Nanobody design against poly(3-hydroxyalkanoate) depolymerase

Target, the depolymerase from Actinomycetes: MTVGGRTLRVAVRPGTDDEVPPLLLMNGIGASLEVLQPLVDALDPRRTAIRFDVPGVGGSPRPVVPYVLSTLTPVVAGLLDRLGHTGQVDVLGLSWGGGLAQQFAVQHRRRCRRLVLAATGTGTLMVPAHPQVLARMLTPRRHRDPEYAREIAGLIYGGTMRTDPERAATALHTHTRVGPRRGYYYQLAASTGWSSLPFLRLIRQPTLVIAGDDDPIIPVVNARLMARLIPRAQLHVYRGGHIALITESDELAPVIDGFLDD

Starting nanobody, numbered sequentially along the chain: EVQLVESGGGLVQPGGSLRLSCAASGYTVSDWTNGWYRQAPGKGREFVAAIYRRGRTAYADSVKGRFTISRDNSKNTVYLQMNSLRAEDTAVYYCAAISFGEESRLYWGQGTQVTVSS

Backbone model:
Amino acid sequence: MTVGGRTLRVAVRPGTDDEVPPLLLMNGIGASLEVLQPLVDALDPRRTAIRFDVPGVGGSPRPVVPYVLSTLTPVVAGLLDRLGHTGQVDVLGLSWGGGLAQQFAVQHRRRCRRLVLAATGTGTLMVPAHPQVLARMLTPRRHRDPEYAREIAGLIYGGTMRTDPERAATALHTHTRVGPRRGYYYQLAASTGWSSLPFLRLIRQPTLVIAGDDDPIIPVVNARLMARLIPRAQLHVYRGGHIALITESDELAPVIDGFLDD
Amino acid sequence: EVQLVESGGGLVQPGGSLRLSCAASGYTVSDWTNGWYRQAPGKGREFVAAIYRRGRTAYADSVKGRFTISRDNSKNTVYLQMNSLRAEDTAVYYCAAISFGEESRLYWGQGTQVTVSS
Repeated sequence: MTVGGRTLRVAVRPGTDDEVPPLLLMNGIGASLEVLQPLVDALDPRRTAIRFDVPGVGGSPRPVVPYVLSTLTPVVAGLLDRLGHTGQVDVLGLSWGGGLAQQFAVQHRRRCRRLVLAATGTGTLMVPAHPQVLARMLTPRRHRDPEYAREIAGLIYGGTMRTDPERAATALHTHTRVGPRRGYYYQLAASTGWSSLPFLRLIRQPTLVIAGDDDPIIPVVNARLMARLIPRAQLHVYRGGHIALITESDELAPVIDGFLDD
Repeated sequence: EVQLVESGGGLVQPGGSLRLSCAASGYTVSDWTNGWYRQAPGKGREFVAAIYRRGRTAYADSVKGRFTISRDNSKNTVYLQMNSLRAEDTAVYYCAAISFGEESRLYWGQGTQVTVSS
């Protein structure tokens, strides 16, 4: 699908009820849309679920020029238009996708009904991860090498990945498409220098902030801060790490569905 | 203090029925999301059913058509009616609640054993 001169791979799980708003899912850094499949499977089947690969990730062609979050959100809005979703949608952003979701919510205010911010922070101005964790996030190696993903899973994902790291390798590598290496760096560049901290109070939509208490990439204090500053926020803190939304989808999906049903 | 107390588990033959009850205290069942999960030996905890604040229900595919979740607001109790029970339904069943407000939390009951055996 081509929107605003950018070609994006899209996956739509049709909902069984047209009156339920569709859910747009925005993925973590370097992850193809298949990584979200366990969550989509666990979510309410009445709800249409929309996933896409960010330019240069998964099955989406690499961009000719770099993008920033504010220039990507109009492409996402155009994607929704081309799918026939010209009104409001619900938006869920995971990790890097949480930054895109925050930007989308403020920039396309009338297109976003409810916002879910999962395992994410405020960008450059957030409370940072430990340097060891940050160093491993500088390259896409964990998305390209299952054995490496297993080796570092406990360090960077926390939670049950400390005792069962094979789940991280499975989550990142089962049925996934590996995109060009350059796409990962476009995502890093897009989030460098970006922060939602100055505009959190302008996010007016009802918002669920959902975060793990053992997330080495996004310290939980960031979720507490977002929940305090976003006017209509709820905070849900679970016991677990960064990728629990994928690895523990069955426990967490009802939290999301309950919030979206309001 | 939020408490969830399950009852109604037991041993039942295949094809039989059981009704689980979850007596809730510390909150009103219609104000929160309530649900049932189960855990078979050696397996992870599995979603079974939920009833949301506005009354909509959801079920795992494995139990759809056989199980019914309901609530009685006057008794502050959540129920799981389990019909046409099978051996694979054998598990510890947990009542769960998800609070709403500025901070959402997930609460668990102690669990009740359901065994389906000839």

All structures and binding effects were computed, not measured.

Step 1. R54N, R56W and S104W were applied together. Binder R54 had grazed target D261 and D262, R56 had formed salt bridges with target D44 and D261, and S104 had hydrogen-bonded to target L235 and H236. Predicted binding decreased sharply, and the starting design remained the current lead. No reliable pose emerged, and no single mutation could be blamed.

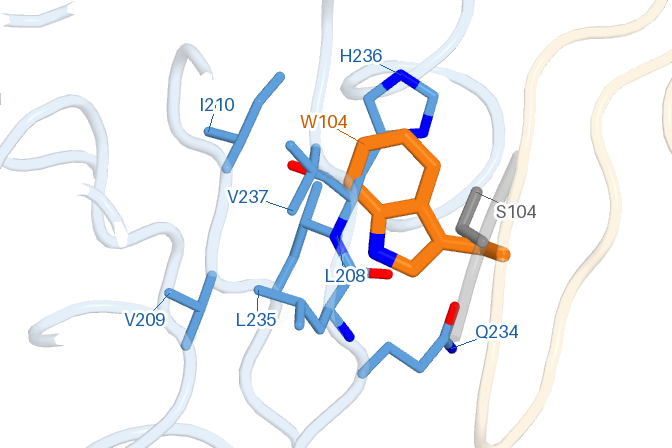
S104W superimposed near target Q234, L235 and H236, with the old side chain gray, the new one orange and target residues blue. The close-ups each come from a single predicted structure, whose polar contacts are dashed; only those that persist from model to model count as bonds in the text.

Step 2. L106V shortened a CDR3 residue that had only brushed target H236. Once it was introduced, the nanobody became a weaker predicted binder, and the mutation was dropped. The pose was uncertain, and so slight a contact did not explain the loss.

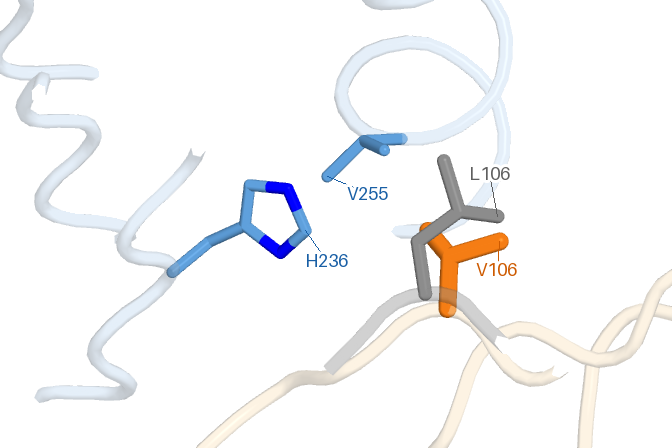
L106V beside target H236 and V255.

Step 3. S104A removed the hydroxyl from a CDR3 serine that had bonded to target L235 through its backbone and to H236 through both backbone and side chain. Against the current lead, it was predicted to lose heavily on binding. No dependable pose was found. The hydroxyl's bond to H236 had probably helped anchor the loop.

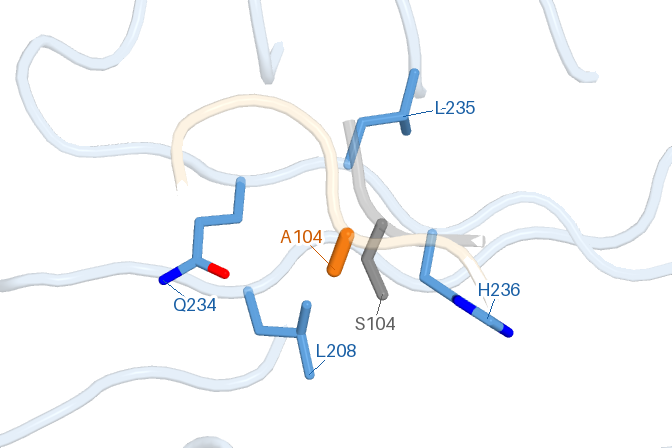
S104A with target L208, Q234, L235 and H236.

Step 4. The binder received R54L, E103Y and S104G. R54 had lightly touched target D261 and D262, E103 had grazed target R224 and L235, and S104 had bonded to L235 and H236. What followed was a large predicted impairment, and none was kept. The pose was unresolved. Losing the hydroxyl may have sufficed, as in step 3.

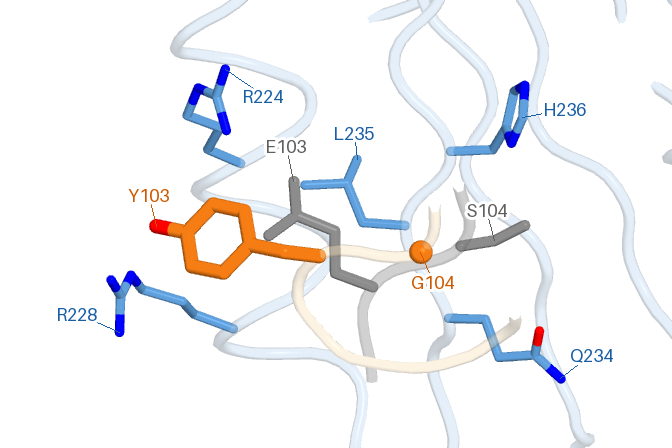
S104G and E103Y superimposed near target R224, L235 and H236.

Step 5. R56K altered the CDR2 arginine that had bridged target D44 and D261 while resting against the like-charged target R46. The computed change in binding was a large decrease, so arginine stayed. The model could not place the variant confidently. Lysine kept the charge, but its single amine probably could not span two carboxylates as the broad guanidinium group had.

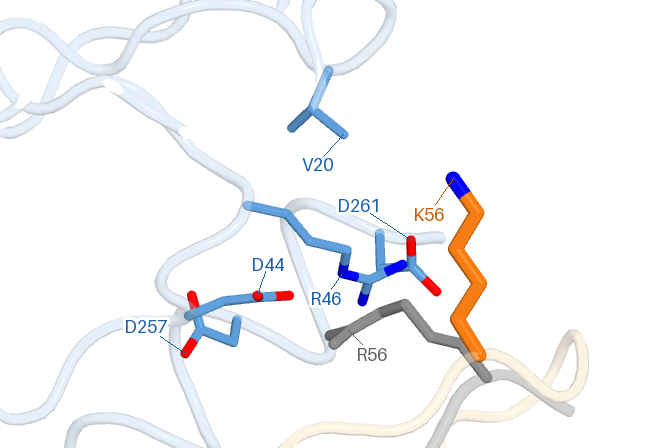
R56K among target D44, R46 and D261.

Step 6. R53I, R56S and S104R were applied together. Binder R53 had formed a salt bridge with target D262, R56 had paired with D44 and D261, and S104 had bonded to L235 and H236. With these mutations, the nanobody became a much tighter predicted binder and the current lead. The pose shifted. R104 kept the backbone bonds, lay against target L208, Q234, V255 and F259, hydrogen-bonded to Q234 and formed a salt bridge with D262. Binder I53 only skimmed D262, while S56 hydrogen-bonded to D261. Arginine's long stem and charged tip seemed suited to a greasy patch bordered by an acid, though this step could not apportion credit.

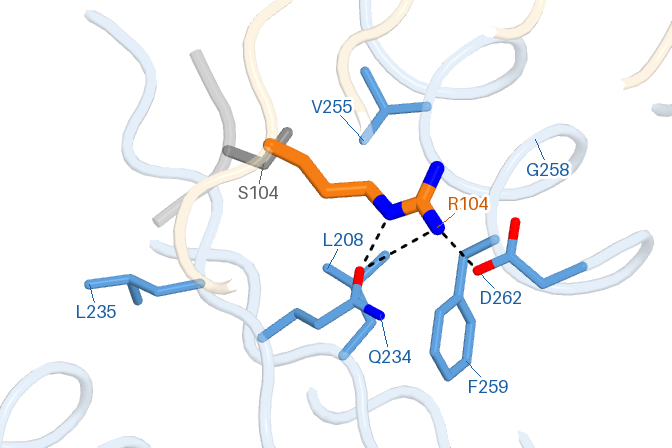
S104R with target L208, Q234, V255, F259 and D262.

Step 7. G101M, E102Q and L106F all fell in CDR3. G101 had grazed target Q234, E102 had shared a backbone hydrogen bond with target L235, and L106 had rested on target V255. The trio was predicted to bind far less well than the current lead and was discarded. No trustworthy pose resulted. Added bulk at 101 or 106 may have crowded the loop.

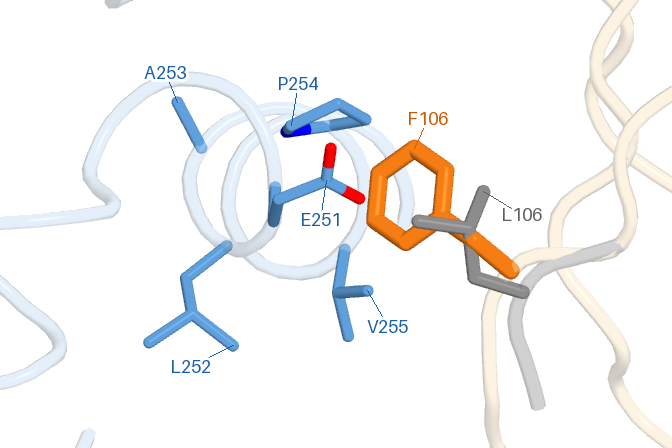
L106F superimposed near target E251, P254 and V255.

Step 8. The binder was changed by S56Q, T57W and R104Y. S56 had hydrogen-bonded to target D261, T57 had brushed target R46, and R104 had reached from the target's hydrophobic patch to D262. Modelled binding was severely impaired, and the current lead stood. The pose was uncertain. Tyrosine could not supply the salt bridge, although the other mutations may also have contributed.

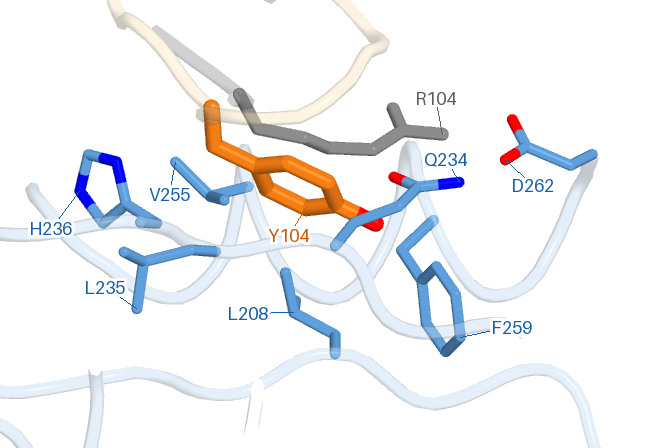
R104Y superimposed near target Q234, F259 and D262.

Step 9. E102K reversed the charge of a CDR3 residue whose contact had been a backbone bond to target L235. Predicted binding increased, and the variant became the current lead. K102 retained that bond and added hydrogen bonds to the backbone of target A227 and A233. Its amine likely donated to carbonyl oxygens, which glutamate could not do.

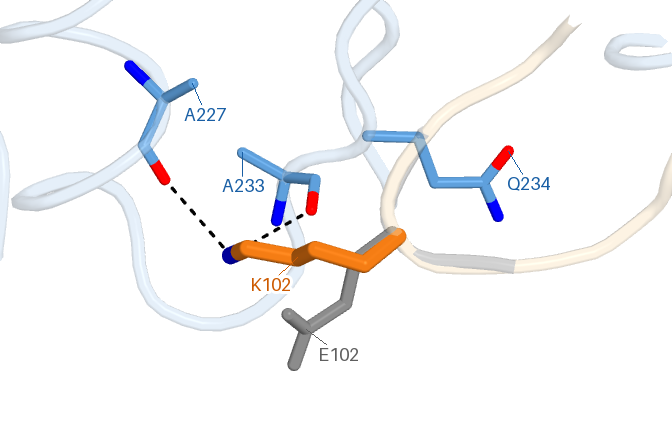
E102K with target A227, A233 and Q234.

Step 10. R104S restored serine where arginine had contacted target L208, Q234, V255, F259 and D262, besides bonding to L235 and H236. Once it was introduced, the binder was predicted to be much weaker, so R104 was retained. Serine held L235 and H236 but lost the rest, and binder F100 settled against target G258 and F259 without making up the difference. This pointed to the arginine side chain as a major source of the gain in step 6.

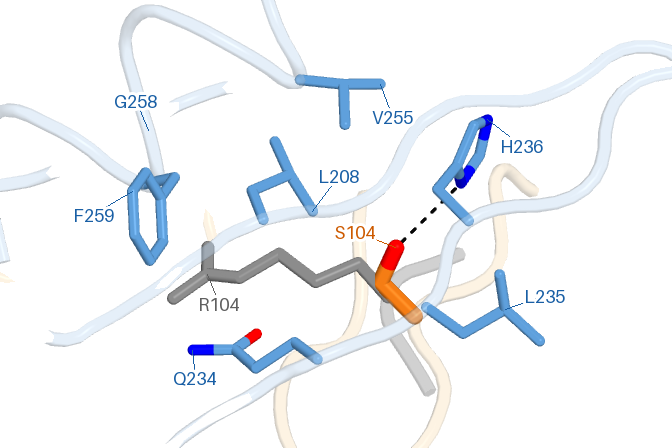
R104S with target Q234, L235, H236 and F259.

Step 11. I53R returned arginine to a CDR2 position where isoleucine had scarcely reached target D262. Against the current lead, it lost on predicted binding and was not kept. R53 regained its salt bridge with D262, but binder R45 lost its bridge to target E251, and binder F47 and Y52 left target P45 and R46, respectively. The new ion pair apparently did not offset the changes elsewhere.

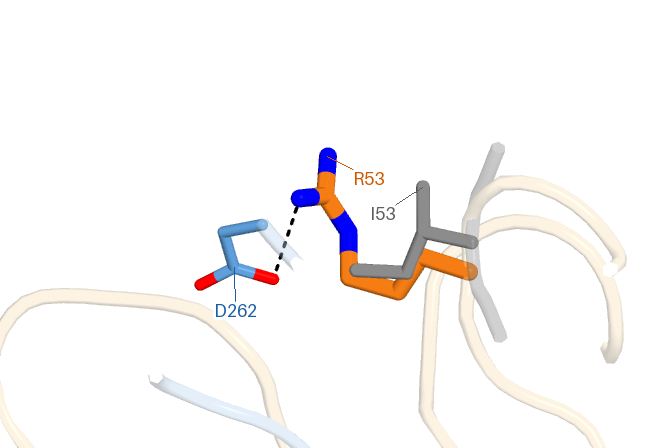
I53R beside target D262.

Step 12. The binder received I53R and S56R together. I53 had grazed target D262, and S56 had hydrogen-bonded to target D261. What followed was a predicted enhancement, making this the current lead. R53 paired with D262, and R56 again bridged D44 and D261. Framework residues Y37 and F47 gained contacts around target D250, while binder R45 again lost target E251. Since I53R alone had lowered predicted binding, R56 evidently made the difference, perhaps by fastening CDR2 to two acids at once.

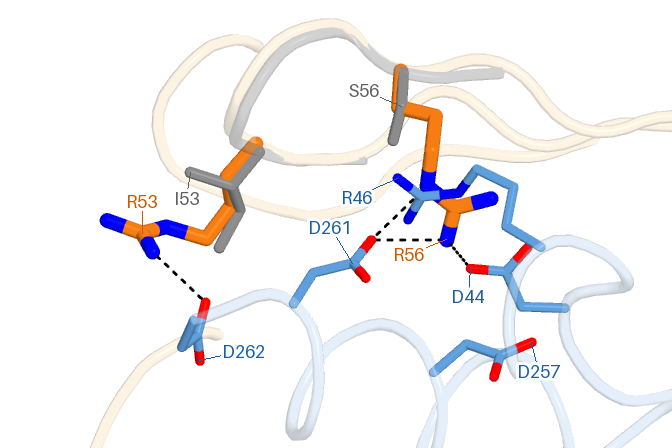
S56R and I53R superimposed near target D44, R46, D261 and D262.

Step 13. Y52S, R56K and R104S were combined. Binder Y52 had lain against target P254, D257 and G258, R56 had bridged D44 and D261, and R104 had engaged Q234 through H236, F259 and D262. Computed binding fell steeply, and all three were rejected. No convincing pose remained. R56K and R104S had each been costly alone, so the effect of Y52S stayed unknown.

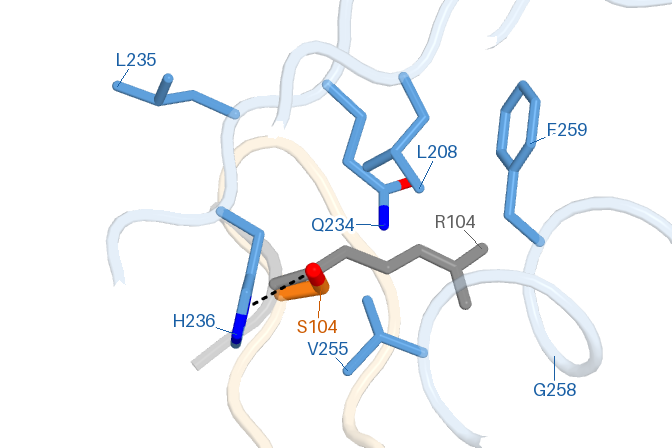
R104S near target Q234, H236 and F259.

Step 14. R53H, I98V and R104L were applied together. Binder R53 had paired with target D262, I98 had rested on target P254 and V255, and R104 had contacted Q234 through H236, F259 and D262. The nanobody became a far weaker predicted binder, leaving the current lead unchanged. Its pose was uncertain. Replacing both of the arginines paired with D262 was a plausible cause.

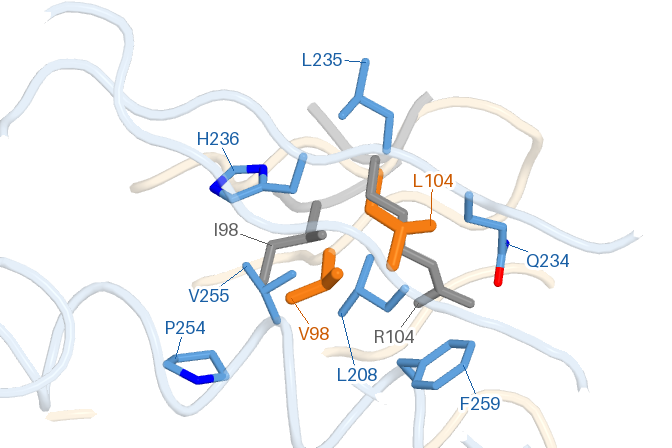
R104L and I98V with target Q234, P254, V255 and F259.

Step 15. R56K, E103S and R104S were combined. Binder R56 had bridged target D44 and D261, E103 had skimmed target L235, and R104 had contacted Q234 through H236, F259 and D262. Against the current lead, the variant lost heavily on predicted binding and was dropped. K56 lost both salt bridges yet stayed beside the positive target R46. S103 still only brushed L235, and S104 held just L235 and H236. The two arginine losses probably dominated, consistent with steps 5 and 10.

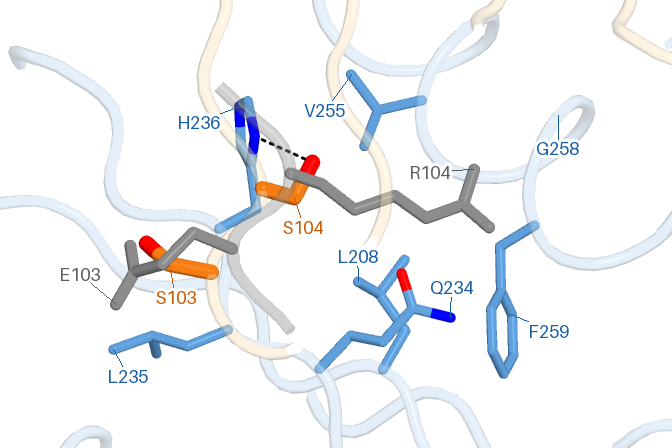
R104S and E103S with target Q234, L235, H236 and F259.

The best design came from step 12. It differed from the start only by E102K and S104R, and had a confidently modelled interface and much stronger predicted binding.

Final nanobody: EVQLVESGGGLVQPGGSLRLSCAASGYTVSDWTNGWYRQAPGKGREFVAAIYRRGRTAYADSVKGRFTISRDNSKNTVYLQMNSLRAEDTAVYYCAAISFGKERRLYWGQGTQVTVSS

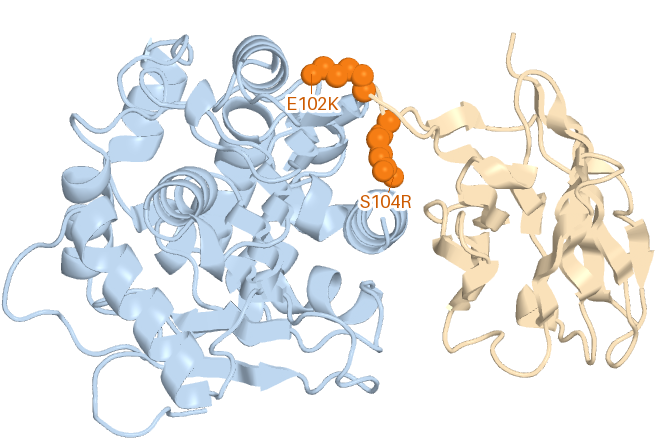
The final complex, with the target pale blue, the binder pale orange and side chains that differ from the start as orange spheres.

For this target, the predictions favored a CDR3 backbone bonded to target L235 and H236, with long, positive side chains projecting from it. Binder position 104 did best with arginine, reaching target Q234, F259 and D262, and position 102 with lysine, bonding to the backbone of target A227 and A233. In CDR2, they favored arginine at 56 to bridge target D44 and D261, and arginine at 53 only in its company. Binder Y37, F47, Y52, I98, L106 and W108 supplied aromatic and aliphatic packing along the target's helical stretch from D250 to G258, though only L106 was varied alone. The predictions argued against lysine at 56, valine at 106 and small residues at 104, while aromatics or leucine at 104 fared poorly in the combinations tried.